# Design review: a nanobody against an alphaproteobacterial response regulator

The target is a response regulator from Alphaproteobacteria, possibly a single domain of it: MTASILIVEDEMLVALEMESILEDEGYDVIGVAADLPGTLAYADRKIDLALVDLNLRDGLTGPQIGERLANEQKAGVLFVTANPRLLGDGISGTIGVLTKPTDKASLTSAVAFALRRLRGEAAEAPPTLRCFG

The starting nanobody, numbered sequentially along the chain: EVQLLESGGGEVQPGGSLRLSCAASGFTLSSYAMSWYRQAPGKQREWVSTITPGGRLYYAESVKGRFTISRDNAKNTLYLQMSSLRAEDTAVYYCAKEDVGSRRSYGFSEIYWGQGTLVTVKP

Predicted structure:
């Protein structure tokens, strides 16, 4: 089964780059949302993993979005942000954070790790990912 | 052609109630996430509530417990029942069809908006 990934990012070029990287790796990017209401529109879809920026079109809603997706949708959540300190020690139910800018290797290794962890598989977090819990 | 027509706005005393309606044409309302937004004078448009195609309901914290979003699929109409209204709820309210999952738009340009209906809560 191909993992279904939601990108939550309001910067078009960043979102397109992430989408391209993930689709080249064989993942199914089901869409891009730019804010909280856009993300909620995906609530009926299966989301295996979400990549969530903190500062979005509607302000600093990323932490709330990540928490909702993890706890209500049971999705894996990786934050991808220039400002990881805003997450403190982490957000309940979420996996970790990548600090922008990221490269292809960092993004793909973090996604692979997150998906293995969601399946209950032992995996070592890549050095570019700060894990929560 | 997608059209959204809001109605039901008006003046109301604090603590009062209003029901807003949004008649949709040109698309099947229940196939899309539908939202209410509002814009007070001099402020940015802010999200109020969303109903998903599957019927899940979401609210901004500032209106939770006071507003109820609903729809009537047979009439292709979205509703917002507002109660316990406060002065800070004064705004133009907009019905919106959310552009869910479109890679081409990336949530920047494909939200369809109605013309708005004014709600005034007297001081």

All structures and effects on binding described here are computational predictions, not measurements.

## Phe108→Tyr

Variant Phe108→Tyr is predicted to behave much like the starting binder. In CDR3, the binder's Phe108 rests against target Asp10 and Ala34, whereas tyrosine lies against Met12, Ala15 and Val32. New polar contacts form elsewhere, and binder Arg103 stops packing against target Glu19. The added hydroxyl seems to trade one arrangement for a comparable one, and the starting design remains the parent sequence.

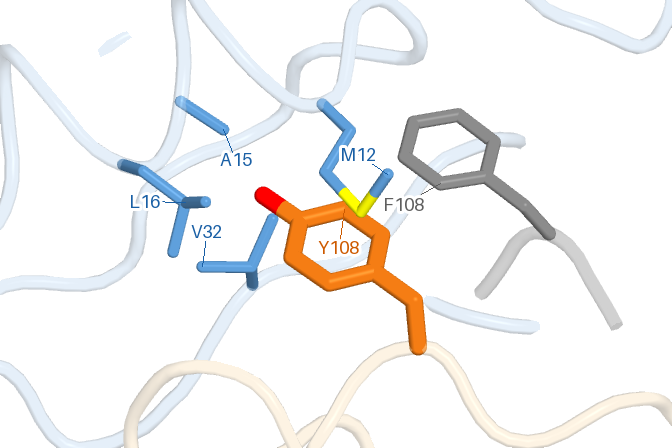
Phe108→Tyr, with the old binder laid onto the new pose, shows the old side chain in gray, the new in orange, and target Met12, Ala15, Leu16 and Val32 in blue. In every panel, a dashed line is a polar contact in that particular model; a bond that most other predictions lack is treated as absent in the text.

## Val100→Met and Tyr106→Ile

Modelled against the target, Val100→Met with Tyr106→Ile gives a loss in affinity. In the parent sequence, Val100 contacts target Ala41 and Tyr42, while Tyr106 lies against target Leu16 and Val32 and hydrogen-bonds to Glu19. The variant cannot be placed reliably on the target. A longer side chain at 100 or the missing phenol at 106 could unsettle CDR3, but their effects cannot be separated. Neither change is kept.

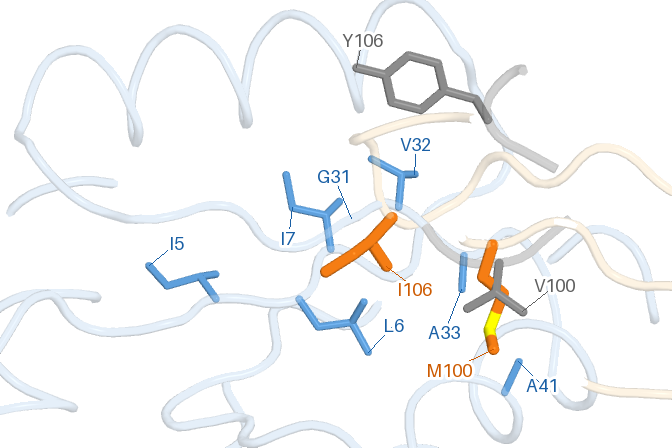
Val100→Met and Tyr106→Ile are laid onto the earlier pose, near target Ile7, Val32, Ala33 and Ala41.

## Gly54→Arg

Once Gly54→Arg is introduced, predicted binding weakens. The binder's Gly54, in CDR2, hydrogen-bonds through its backbone to target Asp44. Arginine might seem a natural partner for that acid, yet no dependable bound arrangement emerges. One possibility is that it crowds binder Arg56, which already pairs with Asp44, with a like charge. Glycine stays.

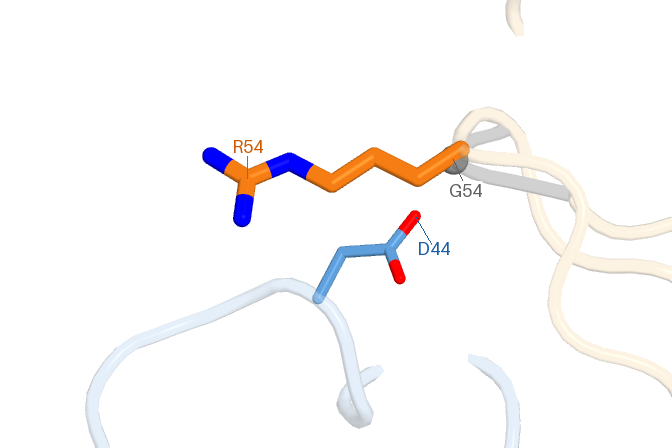
Gly54→Arg is shown beside target Asp44.

## Ile111→Thr

With Ile111→Thr, the binder is predicted to outperform the parent sequence by a wide margin. Both side chains at this CDR3 position only graze target Arg57, so direct contact does not explain the result.

The differences lie elsewhere. Binder Thr50 now meets target Leu40, binder Tyr58 hydrogen-bonds to target Gln73, and binder Phe108 reaches target Ala15. Meanwhile, the binder's Arg103 gives up its salt bridge to target Glu19, and its Tyr106 leaves target Val32. The smaller, polar threonine may let the loop settle differently. Thr111 joins the parent sequence.

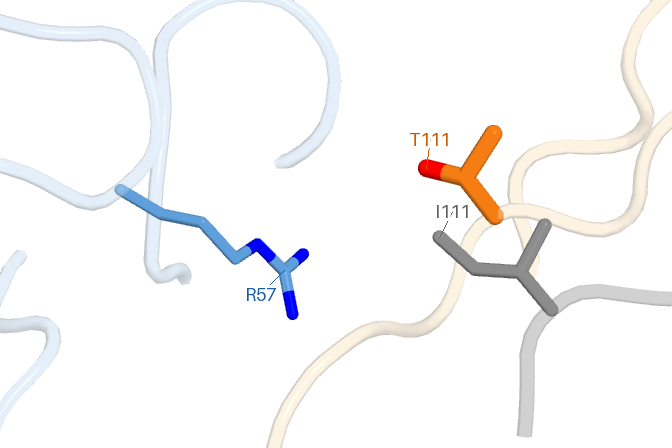
Ile111→Thr is shown with target Arg57.

## Gly107→Met and Phe108→His

As far as predicted binding goes, Gly107→Met with Phe108→His is strongly detrimental. The parent's Gly107 only brushes target Val32, while its Phe108 now covers target Asp10, Met12, Ala15, Val32 and Ala34. In the variant the binder shifts: methionine lies along target Asp10, Glu11 and Met12, and histidine finds no lasting partner.

The more polar ring may suit this largely nonpolar patch poorly, or the loop may need glycine's flexibility. Neither change can be blamed alone, and both are dropped.

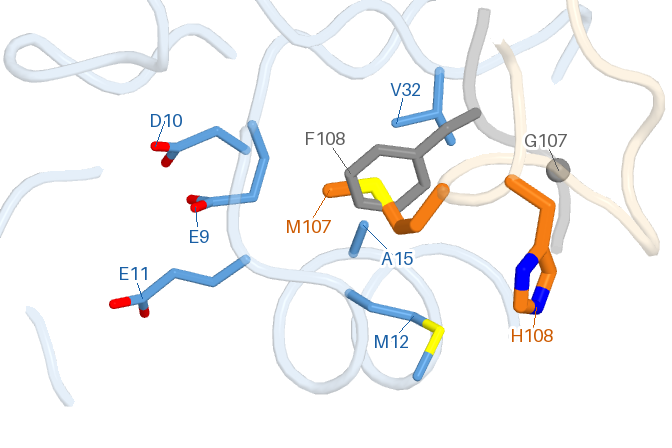
Gly107→Met and Phe108→His are shown with the old binder laid onto the new pose, near target Asp10, Glu11, Met12, Ala15 and Val32.

## Tyr58→Lys

With Tyr58→Lys in place, the nanobody is expected to bind far worse. Its CDR2 tyrosine lies across target Leu40 and Ala43 and hydrogen-bonds to Gln73, whereas the lysine variant has no trustworthy placement. A flexible, charged chain is probably a poor substitute for a broad ring on this nonpolar helical surface. Tyr58 is retained.

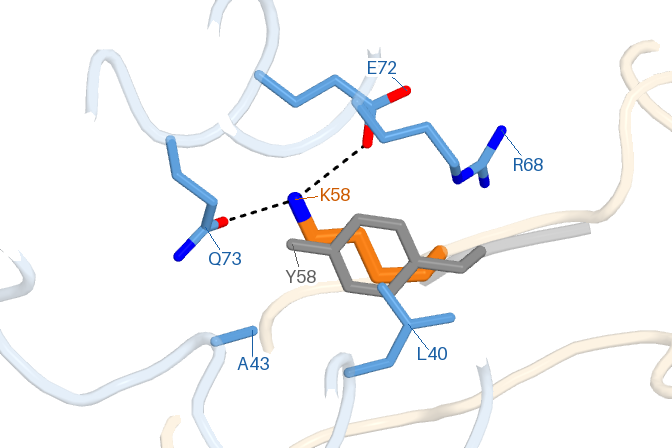
Tyr58→Lys is shown among target Leu40, Ala43, Arg68, Glu72 and Gln73.

## Glu98→Val

Variant Glu98→Val behaves as a compromised binder in the prediction. At the base of CDR3, binder Glu98 packs against target Pro37. Valine only skims Pro37, Gly38 and Ala41, and binder Phe108 loses contact with target Ala15. Valine matches the nonpolar character of this spot but appears too short to fill it. The change is not carried forward.

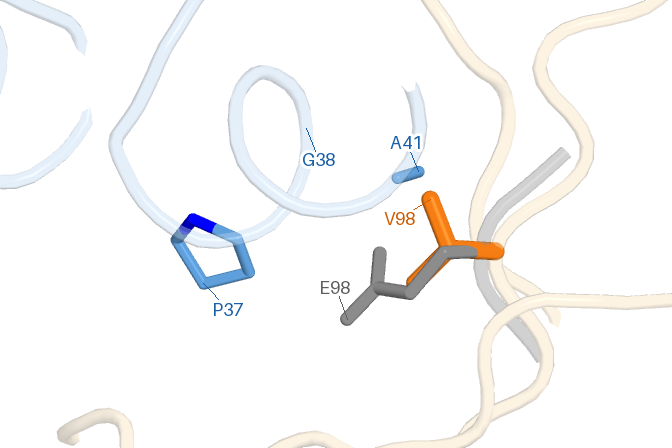
Glu98→Val is shown facing target Pro37, Gly38 and Ala41.

## Glu98→Lys

Glu98→Lys brings a large loss in computed affinity. Like glutamate, lysine reaches target Pro37, but it also puts a positive charge close to target Arg57. Since the packing survives, repulsion is the likely cause. The parent sequence keeps Glu98.

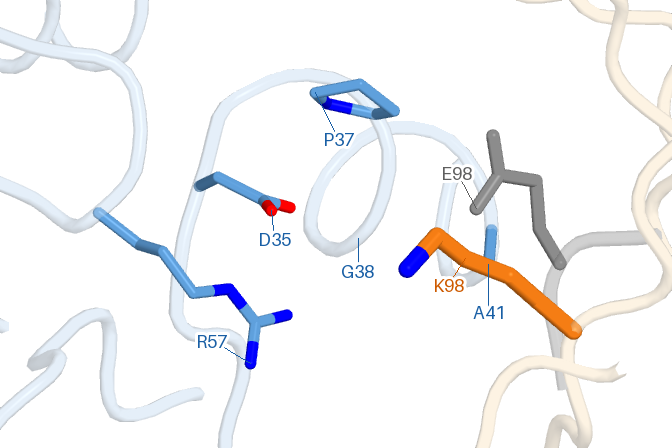
Glu98→Lys is shown with target Asp35, Pro37, Gly38, Ala41 and Arg57.

## Gly54→Leu and Tyr106→Arg

Once Gly54→Leu and Tyr106→Arg are introduced, the nanobody is predicted to bind more tightly. Leucine preserves the backbone hydrogen bond to target Asp44 and adds packing against it, without the charge that arginine brings to position 54. The parent's Tyr106 by now only grazes target Met12 and Leu16, and Arg106 likewise only grazes Leu16. Binder Phe108 loses its contact with target Ala15.

The leucine packing is a plausible contributor, but neither change is tested alone. Both enter the parent sequence alongside Thr111.

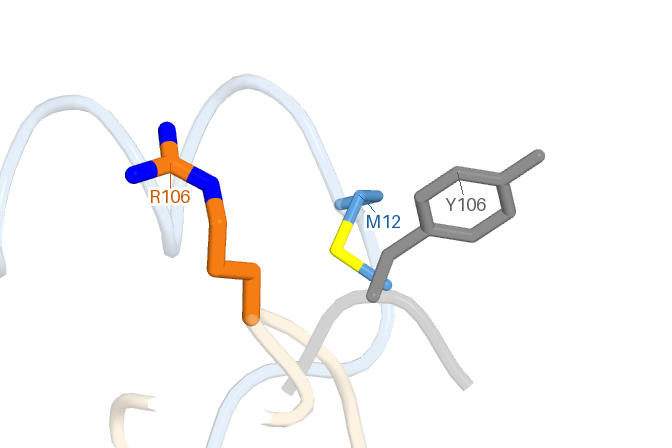
Tyr106→Arg is shown near target Met12.

## Arg56→Ile and Tyr58→Trp

Carrying Arg56→Ile and Tyr58→Trp, the modelled binder falls far short of the parent sequence. Its CDR2 arginine normally forms a salt bridge with target Asp44 and a hydrogen bond to the backbone of Ala43, whereas isoleucine offers only packing on Ala43. Tryptophan spreads over target Leu40, Ala43, Arg68, Glu72 and Gln73 but lacks tyrosine's hydrogen bond to Gln73. The backbone hydrogen bond between binder Ser109 and target Val32 also disappears.

Added nonpolar contact apparently fails to make up for these combined polar losses. The pair is set aside.

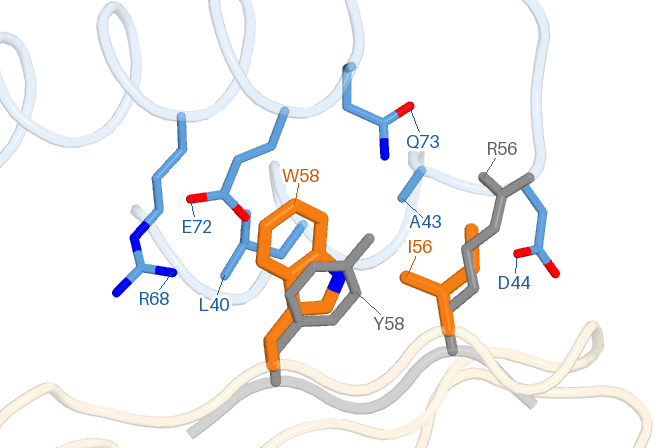
Arg56→Ile and Tyr58→Trp are shown with target Leu40, Ala43, Asp44, Arg68, Glu72 and Gln73.

## Gly101→Asp

For predicted binding, Gly101→Asp is about neutral. In CDR3, the binder's Gly101 makes a backbone hydrogen bond to target Tyr42, which aspartate hardly touches. The link from binder Ser109 to target Val32 is lost too, suggesting that neither bond is essential. The parent sequence is unchanged.

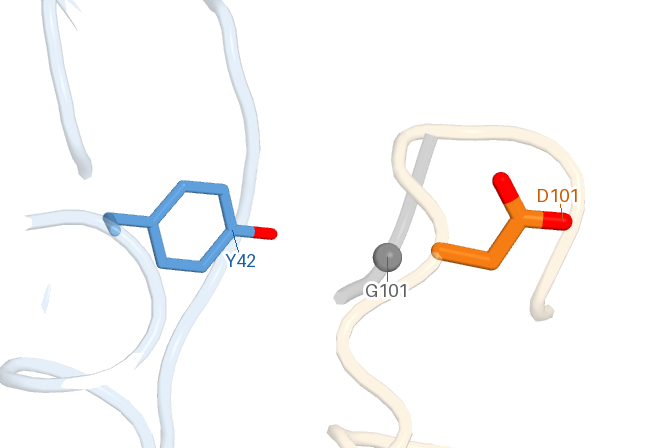
Gly101→Asp is shown beside target Tyr42.

## Tyr58→Trp

With only Tyr58→Trp in place, the nanobody is expected to bind about as well as the parent sequence. Tryptophan keeps the packing on target Leu40 and Ala43 and extends to Arg68 and Glu72. Tyrosine's hydrogen bond to target Gln73 goes, and binder Arg56 bonds to Gln73 instead, leaving its salt bridge with target Asp44.

Either aromatic ring seems adequate. The large loss with the earlier pair therefore points to Arg56→Ile, alone or in combination with tryptophan, although the missing salt bridge cannot be the whole explanation. Tyr58 stays.

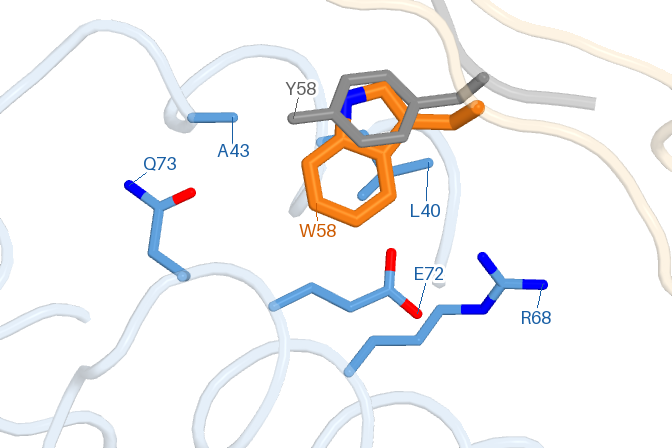
Tyr58→Trp is shown among target Leu40, Ala43, Arg68, Glu72 and Gln73.

## Glu98→Ile

Variant Glu98→Ile is predicted to be an improved binder. Isoleucine maintains the contact with target Pro37 and adds Ala41. This comes despite lost hydrogen bonds from binder Arg56 and Ser109 to the backbones of target Ala43 and Val32, respectively.

Isoleucine plausibly has the reach that valine lacks while avoiding lysine's repulsion, though those variants have an earlier parent. Ile98 is carried forward with Leu54, Arg106 and Thr111.

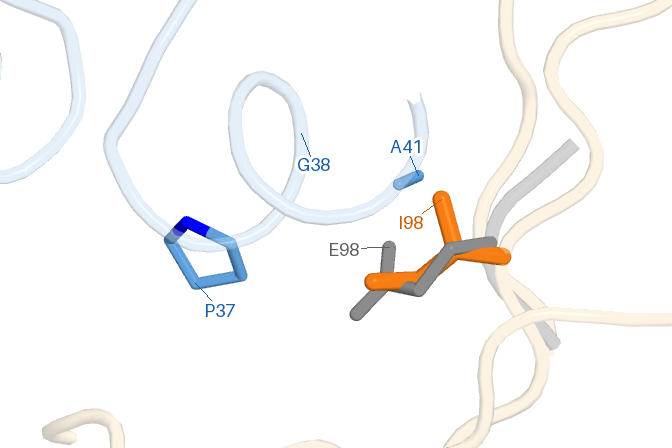
Glu98→Ile is shown facing target Pro37, Gly38 and Ala41.

## Arg56→Glu

Modelled against the target, Arg56→Glu shows a loss in affinity. The salt bridge to target Asp44 gives way to a glancing contact between acids, which probably repel. The effect extends to CDR3, where binder Val100 leaves target Ala41 and binder Arg103 loses its salt bridge to target Asp28. Together with the isoleucine result at 56, this suggests that the site prefers a long, positively charged hydrogen-bond donor. Arg56 is retained.

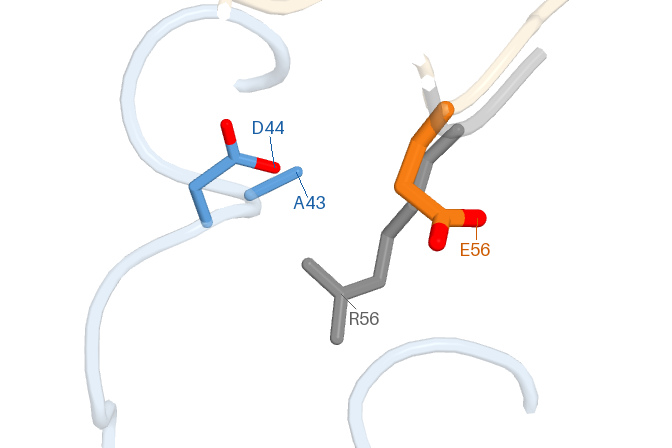
Arg56→Glu is shown with target Ala43 and Asp44.

## Ser109→Gly

Once Ser109→Gly is introduced, predicted binding is neither clearly tighter nor weaker. In this parent sequence the CDR3 serine only brushes target Val32, and glycine makes no persistent contact. Binder Arg56 regains its hydrogen bond to the backbone of target Ala43, and binder Phe108 meets target Ala33, without evident net benefit. The serine side chain seems to contribute little, but it stays.

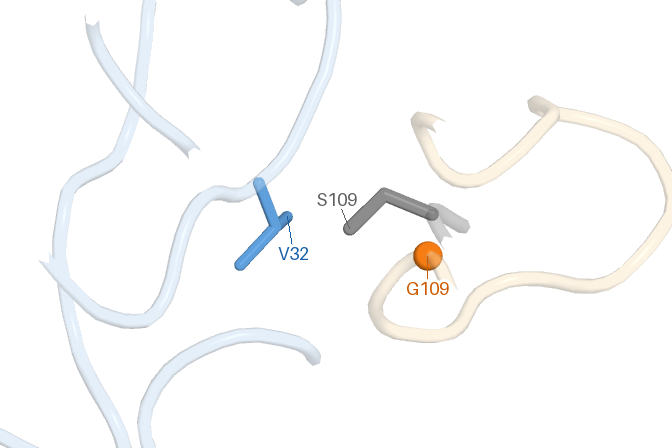
Ser109→Gly is shown near target Val32.

## Tyr59→Gly

With Tyr59→Gly, the binder is predicted to perform like the parent sequence. This CDR2 position hydrogen-bonds to target Arg68 through its backbone, and glycine does the same. That probably explains why the ring is dispensable here, unlike that of neighboring binder Tyr58. The change is not adopted.

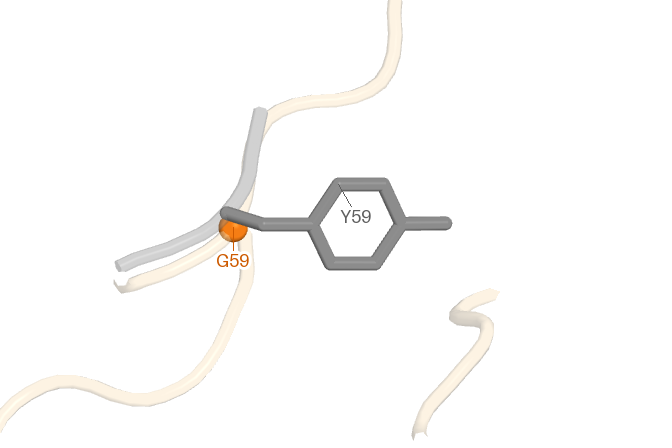
Tyr59→Gly is shown with no target residue close enough to be drawn.

## The resulting design and what the target favors

The best design of the series combines Gly54→Leu, Glu98→Ile, Tyr106→Arg and Ile111→Thr. It is predicted to bind far better than the starting nanobody, and its interface is modelled with confidence.

Its sequence is: EVQLLESGGGEVQPGGSLRLSCAASGFTLSSYAMSWYRQAPGKQREWVSTITPLGRLYYAESVKGRFTISRDNAKNTLYLQMSSLRAEDTAVYYCAKIDVGSRRSRGFSETYWGQGTLVTVKP

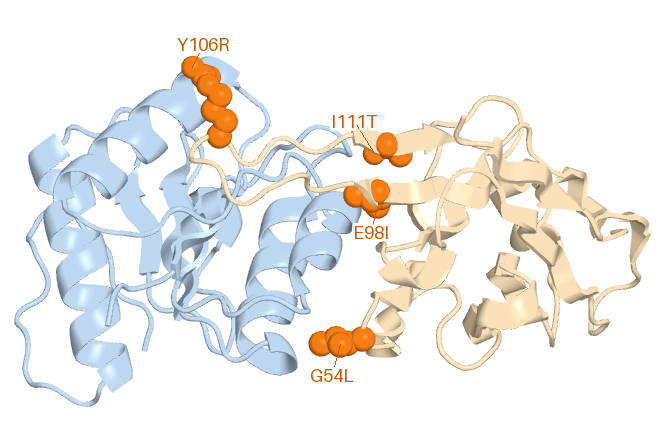
The whole final complex shows the target in pale blue, the binder in pale orange, and the side chains that differ from the start as orange spheres.

The predictions favor nonpolar cover over the target's helix from Leu36 to Ala43. The binder's Ala33, Tyr37, Trp47, Thr50, Tyr58, Ile98 and Val100 supply it, although only 58 and 98 are varied individually. Position 58 does best with an aromatic ring, either tyrosine or tryptophan. Position 98 does best with a nonpolar side chain long enough to pack against both target Pro37 and Ala41.

Around target Asp44, the favored arrangement is binder Thr52, Leu54 and Arg56, which combine hydrogen bonding, packing and complementary charge. In CDR3, binder Arg103 pairs with target Asp28, and phenylalanine or tyrosine at 108 suits the patch around target Met12. Threonine is strongly preferred to isoleucine at 111, apparently for indirect reasons. Binder Leu54 and Arg106 are supported only as a pair, while positions 59, 101 and 109 tolerate the changes tried.

The predictions disfavor lysine at binder positions 58 and 98, valine at 98, arginine at 54 and glutamate at 56. They also argue against the pairs Val100→Met with Tyr106→Ile, Gly107→Met with Phe108→His, and Arg56→Ile with Tyr58→Trp.